The target is a WYL domain-containing protein from Dorea.

Target sequence: MFQKVKEAIISHKMLCIVYVNTRGEVIERVICPLKMVYKAKSWYIKAFCMNKSDFRIFKLTRIIQVRIMEKFFNPMEFPQEEKKEIKANCENIILRFPQEMAYRIYDEFEVDEINQDDNGDFIISATMPIDEWLIGYLLSFGSKVCIIEPKYLKKIVYNEAKKICEQNKP

Starting antibody Fv, numbered sequentially along each chain: VH: QVQLQQSGAELVRPGTSVKVSCKASGYTFTNNVIEWIKQRPGQGLEWIGVIAPRFDVENYNEKFRVKATLTADKSSSTAYMQLSSLTSDDSAVYFCARGQFDYWGQGTLVTVSA VL: DIVMTQAAPSVPVTPGESVSISCRSSKSLPDPYTRFGFFWFLQRPGQSPQVLIYRVSKRYSGVPDRFSGSGSGTAFTLRISRVEAEDVGVYYCMQRVNGLYTFGSGTRLEIK

All structures and effects on binding are computed predictions, and none has been tested experimentally.

## Candidate 1

The binder is modified through VL Tyr33→His/Phe36→Leu/Arg96→Lys, and its predicted affinity falls sharply. In the starting design, the two CDR-L1 aromatics cover target strand residues including Ile94, Ile123 and Ile148, while VL Arg96 forms salt bridges with target Glu91 and Glu149. The variant cannot be placed reliably, so the responsible substitution is unclear.

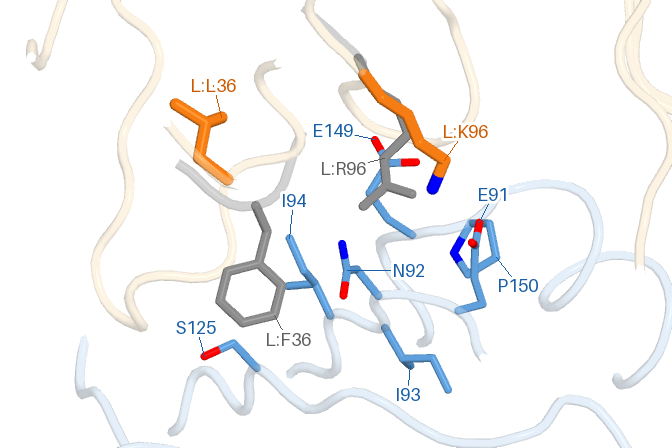
VL Arg96→Lys and Phe36→Leu are overlaid on the earlier pose near target Glu91, Ile94 and Glu149, with old side chains gray, new ones orange and target residues blue. In every panel, a dashed line is a polar contact in that particular model; only those that persist from model to model count as bonds in the text.

## Candidate 2

Predicted affinity with VH Ala52→Gln/Tyr103→Glu and VL Arg55→Asn: essentially unchanged from the starting design. VH Gln52 still rests against target Tyr152, and VH position 103 makes no stable contact before or after. The shorter VL Asn55 keeps a hydrogen bond to target Asn92 but loses the one to Thr127, which appears dispensable.

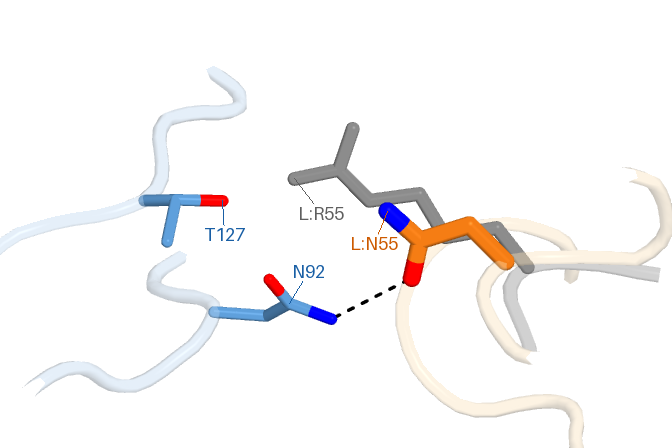
VL Arg55→Asn is shown with target Asn92 and Thr127.

## Candidate 3

Next evaluated is VH Tyr27→Phe/Phe55→Gly with VL Arg96→Asn, and the result is a much looser predicted binder. No dependable complex emerges. Glycine removes the CDR-H2 ring that lay against target Ile130, Ile135 and Ile156, a plausible loss of hydrophobic burial. VL Arg96 also gives up its charge, whereas VH Tyr27 only grazed target Asn89.

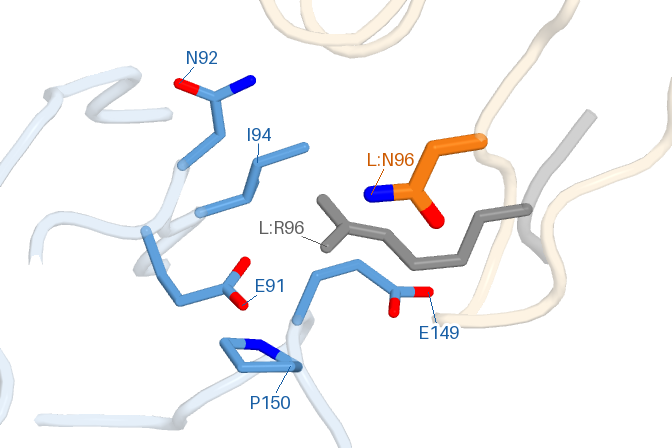
VL Arg96→Asn is shown with target Glu91, Asn92 and Glu149.

## Candidate 4

When VH Asn59→Gly/Tyr103→Phe and VL Gly99→Ala are introduced, predicted binding declines steeply and the binding geometry becomes uncertain. VH Asn59 had contacted target Lys151 and hydrogen-bonded to Lys155, so deleting its side chain may cost a hold on that helix. VL Gly99 had bonded to target Glu149 through its backbone, which alanine could in principle still do.

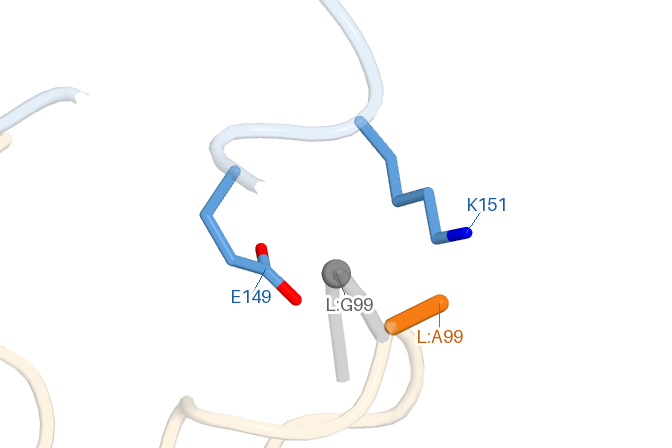
VL Gly99→Ala is shown with target Glu149 and Lys151.

## Candidate 5

After VH Asn31→Leu and VL Tyr54→Phe/Tyr60→His, modeled binding remains comparable. VH Leu31 keeps the contact with target Asn89, and both new VL rings still meet target Ile86, with Phe54 also reaching Lys84 and Glu85. VL Val51 gains contact with target Ile86 as VH Arg98 leaves target Ala88. This loop seems to accept different rings. The starting design is retained.

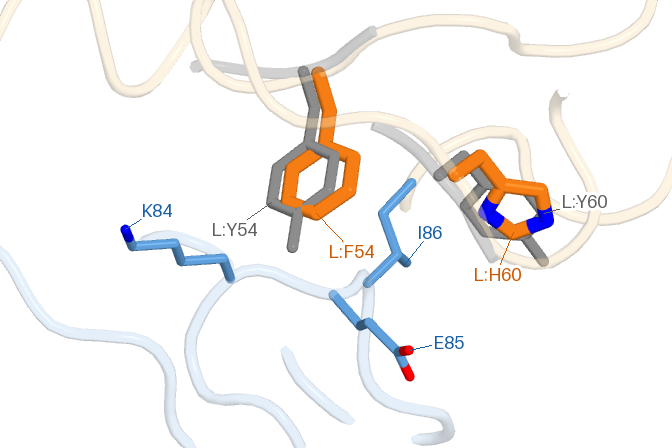
VL Tyr54→Phe and Tyr60→His are shown with target Lys84, Glu85 and Ile86.

## Candidate 6

With CDR-H2 modified through VH Arg54→Leu/Phe55→Tyr/Glu58→Gly, predicted affinity drops markedly. Leucine cannot reproduce the salt bridge from VH Arg54 to target Glu132, and tyrosine brings a hydroxyl to a largely hydrophobic patch. Glycine may also loosen the backbone that bonded to target Lys155. These remain inferences, since the variant has no trustworthy placement.

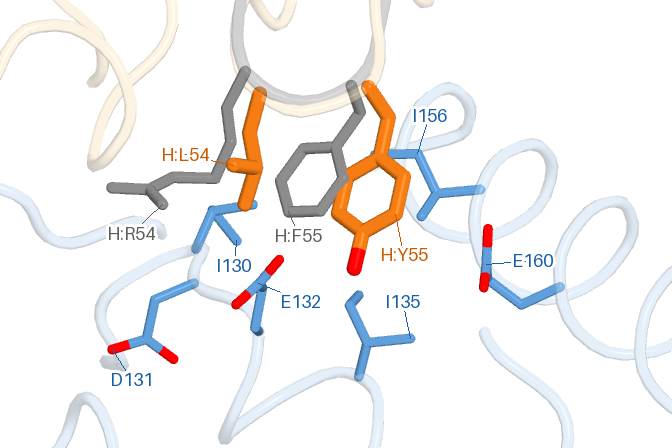
VH Phe55→Tyr and Arg54→Leu are shown with target Ile130, Glu132, Ile135 and Ile156.

## Candidate 7

Predicted affinity with VH Tyr27→Leu/Glu58→Ser and VL Arg55→Ser/Tyr101→Lys: far below the best design so far. The model settles on no clear arrangement. VL Arg55 had hydrogen-bonded to target Asn92 and Thr127, but VH Glu58 bonded through its backbone, and both tyrosines only skimmed the target. These contacts do not readily explain so large a loss.

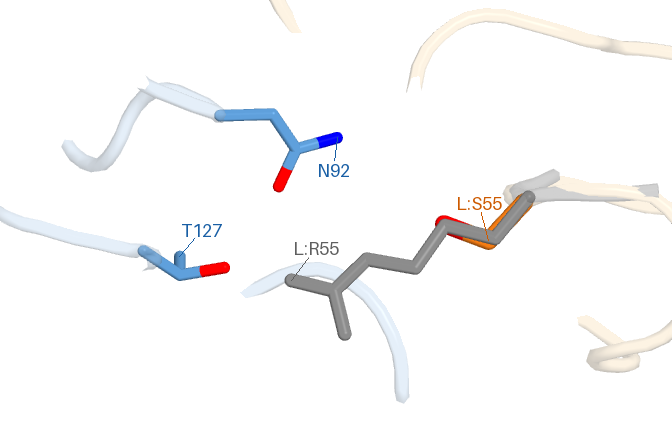
VL Arg55→Ser is overlaid on the earlier pose beside target Asn92 and Thr127.

## Candidate 8

The combination of VH Asn32→His/Ala52→Val and VL Gly99→Asp gives a tighter predicted binder. VH Asn32 only brushed target Ala88 and Asn89, whereas histidine lies against both and hydrogen-bonds to the Ala88 backbone. VH Val52 offers more nonpolar surface to target Tyr152. VL Asp99 keeps its backbone bond to target Glu149, adds contact with Pro150 and Lys151, and hydrogen-bonds to the Lys151 backbone.

Aspartate suits the start of a helix, where backbone amides lack partners, although no single substitution can be credited. All three are carried forward.

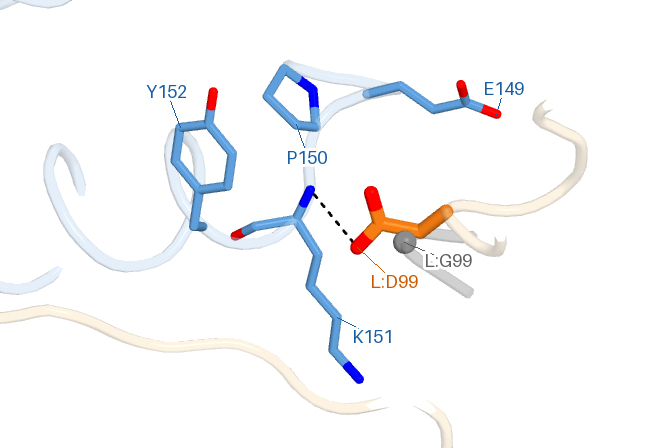
VL Gly99→Asp is shown with target Glu149, Pro150, Lys151 and Tyr152.

## Candidate 9

When VH His32→Tyr/Arg54→Trp/Phe55→Tyr is introduced into the best design so far, predicted binding declines. VH Trp54 forfeits the salt bridge and only grazes target Glu132. VH Tyr55 hydrogen-bonds to the backbone of target Asp131 and Glu132 but loses Ile130, while VH Tyr32 shifts its backbone partner from target Ala88 to Asn89. The new bonds apparently do not repay the lost charge pairing and hydrophobic contact.

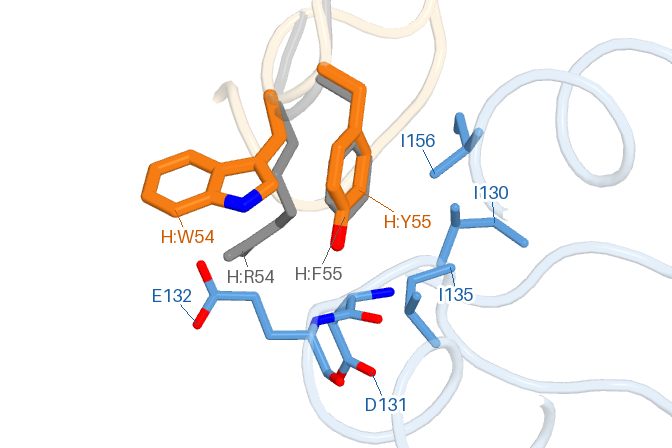
VH Phe55→Tyr and Arg54→Trp are shown with target Ile130, Asp131, Glu132, Ile135 and Ile156.

## Candidate 10

After VH Phe55→Pro and VL Tyr33→Ser/Tyr54→Asn, modeled binding deteriorates greatly, leaving no credible complex. Aromatic rings disappear from separate sites: VH Phe55 from target Ile130, Ile135 and Ile156, VL Tyr33 from target Ile94 and Ile148, and VL Tyr54 from target Ile86. The smaller replacements probably leave these isoleucines poorly covered, and proline may distort CDR-H2.

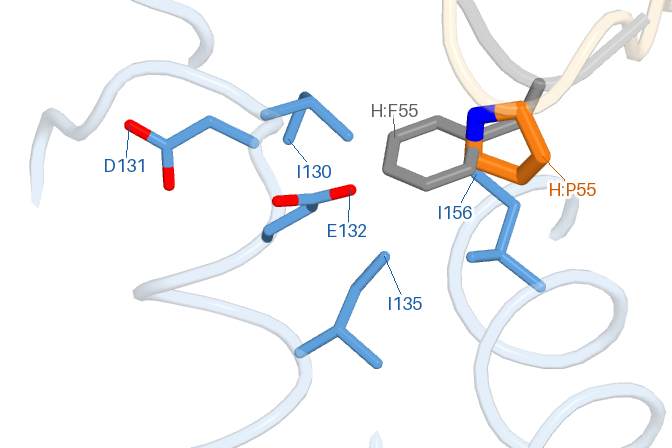
VH Phe55→Pro is shown with target Ile130, Ile135 and Ile156.

## Candidate 11

The binder is modified through VH Asn59→Arg/Gly99→Ala and VL Asn98→Asp, and its predicted affinity falls sharply. VH Arg59 contacts target Lys151 and Tyr152 but loses the hydrogen bond to Lys155. Nearby, VH Val57 leaves target Tyr152 and VH Glu58 loses its bond to target Lys155. VL Asp98 keeps its backbone bond but puts negative charge beside target Glu149, while VH Ala99 remains marginal to the interface. Repulsion at both new charges is a plausible cause.

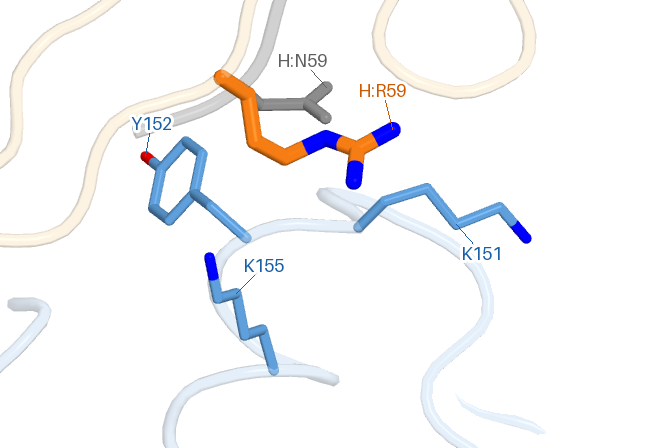
VH Asn59→Arg is shown with target Lys151, Tyr152 and Lys155.

## Candidate 12

Predicted affinity with VL Tyr33→His/Arg35→Lys/Phe36→Leu: an improvement over the best design so far. VL His33 keeps target Ile94 but releases Ile148, and VL Leu36 keeps target Asn92 and Ser125 but releases Ala126. VL position 35 has no stable partner either way. Smaller side chains may let the binder seat better, as VL Tyr54 gains a hydrogen bond to the target Glu85 backbone, but the contacts explain little.

All three are carried forward. His33 and Leu36 also appeared in candidate 1, which suggests that its loss involved VL Lys96 or the different background.

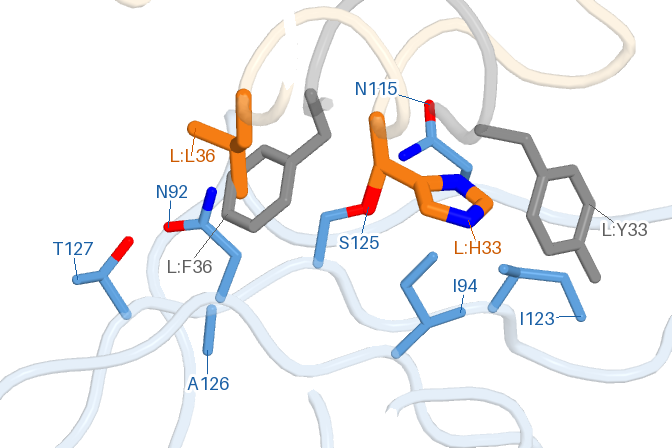
VL Phe36→Leu and Tyr33→His are shown with target Asn92, Ile94, Ile123 and Ser125.

## Candidate 13

Next evaluated is VH Phe55→Asn with VL Thr34→Val/Arg55→Asn/Val97→Arg, and the result is a far looser predicted binder with no dependable orientation. VL Thr34 and Val97 had little or no target contact, and VL Asn55 was tolerated in candidate 2. Suspicion therefore falls on VH Asn55, a small polar residue facing the target's isoleucine patch.

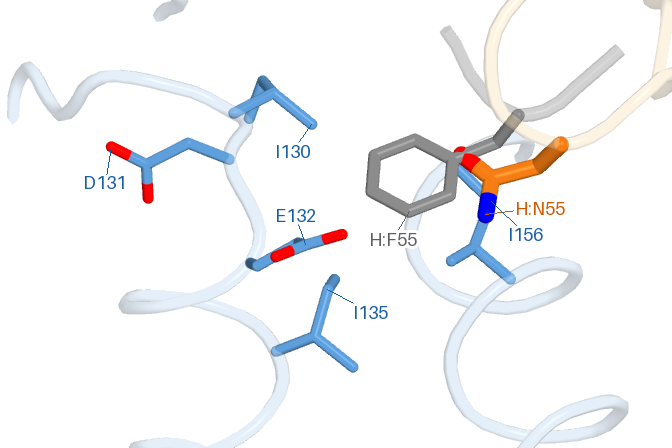
VH Phe55→Asn is shown with target Ile130, Ile135 and Ile156.

## Candidate 14

When VH Glu58→Thr/Asp102→Thr and VL Val97→Tyr are introduced, predicted binding holds steady. VH Thr58 loses the backbone bond to target Lys155, while VH Thr102 reaches target Ile86, which aspartate did not stably contact. VL Tyr97, like valine, only skims target Glu149. The loss and gain may offset each other, and candidate 12 remains the best design so far.

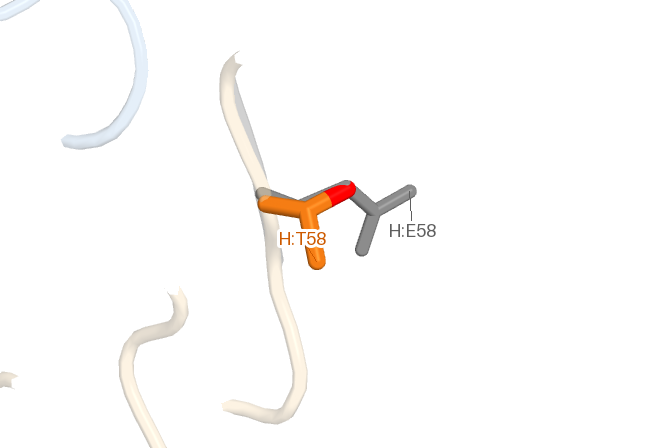
VH Glu58→Thr is shown, with no target residue near enough to be drawn.

## Candidate 15

After VH Asp102→Thr and VL Asp31→Glu/Arg55→Asp/Arg96→Ser, modeled binding improves. VL position 55 trades a hydrogen bond to target Thr127 for a salt bridge with Lys87. Along the same loop, VH Thr102 meets target Ile86, VL Tyr54 reaches target Lys87, and VH Arg98 pairs with target Glu85. VL Glu31 only brushes target Asn115.

VL Ser96 gives up the salt bridge to target Glu149 and the bond to the Asn92 backbone, so arginine is not indispensable here. A better match to the target's Glu85–Lys87 segment may outweigh those losses. All four substitutions are carried forward.

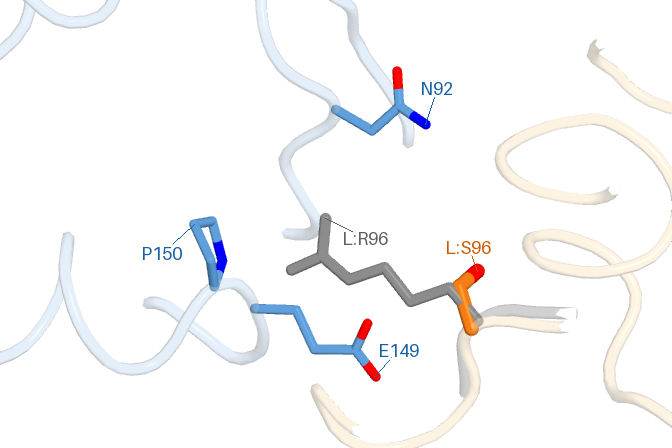
VL Arg96→Ser is shown with target Asn92, Glu149 and Pro150.

## Candidate 16

With the binder modified through VH Val50→Ser/Glu58→Leu/Gly99→Pro and VL Gly37→Ser, predicted affinity drops steeply and no reliable complex is obtained. Serine removes the nonpolar contact of VH Val50 with target Tyr152, and VH Glu58 had bonded to target Lys155 through its backbone. Both glycines lay at the margin of contact, so replacing them may crowd the interface or strain their loops.

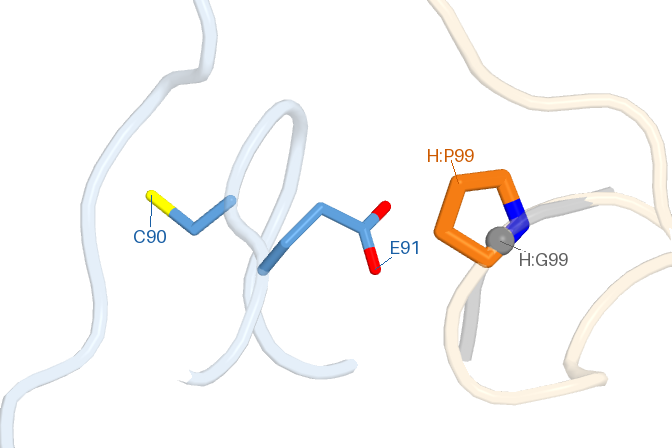
VH Gly99→Pro is overlaid on the earlier pose beside target Cys90 and Glu91.

## Candidate 17

Predicted affinity with VL His33→Tyr/Leu36→Phe/Asp55→Arg: a decline from the best design so far. These restored starting residues broaden contact with the target strands, including Ile94, Ile123, Ala126 and Thr127. However, VL position 33 loses a hydrogen bond to target Glu149, and the salt bridges from VL Asp55 to target Lys87 and VH Arg98 to target Glu85 disappear. Those polar pairings seem to matter more than the added packing.

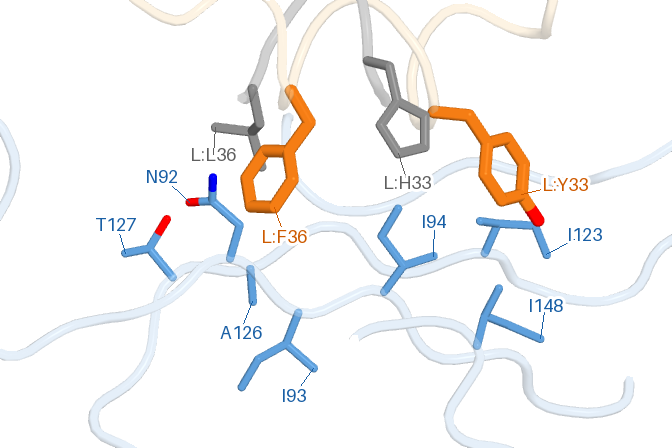
VL Leu36→Phe and His33→Tyr are shown with target Asn92, Ile94, Ile123 and Ala126.

## What the predictions favor

Candidate 15 is the best design overall, with far stronger predicted binding than the start and a moderately confident modeled interface. It carries VH Asn32→His/Ala52→Val/Asp102→Thr and VL Asp31→Glu/Tyr33→His/Arg35→Lys/Phe36→Leu/Arg55→Asp/Arg96→Ser/Gly99→Asp.

Final sequence: VH: QVQLQQSGAELVRPGTSVKVSCKASGYTFTNHVIEWIKQRPGQGLEWIGVIVPRFDVENYNEKFRVKATLTADKSSSTAYMQLSSLTSDDSAVYFCARGQFTYWGQGTLVTVSA VL: DIVMTQAAPSVPVTPGESVSISCRSSKSLPEPHTKLGFFWFLQRPGQSPQVLIYDVSKRYSGVPDRFSGSGSGTAFTLRISRVEAEDVGVYYCMQSVNDLYTFGSGTRLEIK

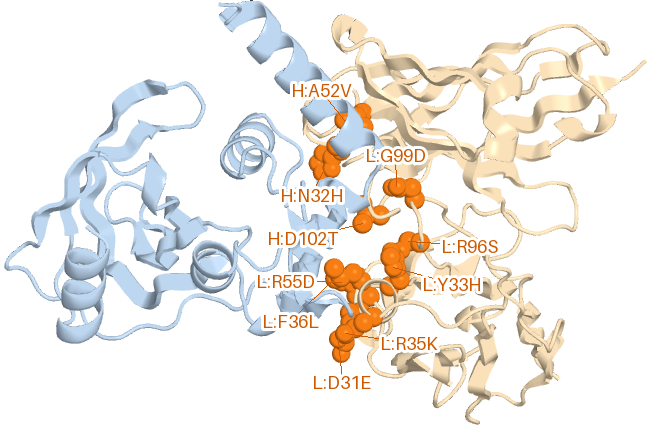
The final complex shows the target in pale blue, the binder in pale orange and side chains that differ from the start as orange spheres.

On the target helices, the predictions favor phenylalanine at VH 55 against target Ile130, Ile135 and Ile156, and arginine at VH 54 opposite target Glu132. They also favor valines at VH 50, 52 and 57 around target Tyr152, a neutral hydrogen-bonding residue at VH 59 for target Lys155, and aspartate at VL 99 for the target Lys151 backbone.

Along the target loop, the preferred partners are VH Arg98 for Glu85, VL Asp55 for Lys87 and VH His32 for Asn89, with VH Thr102 and rings at VL 54 and 60 around Ile86. Facing the strands, the compact VL His33 and Leu36 are favored over larger aromatics.

The predictions argue against replacing VH Phe55, Arg54 or Gly99, placing positive charge at VH 59, or adding negative charge at VL 98. Because substitutions were always tested in groups, each single-position preference remains an inference.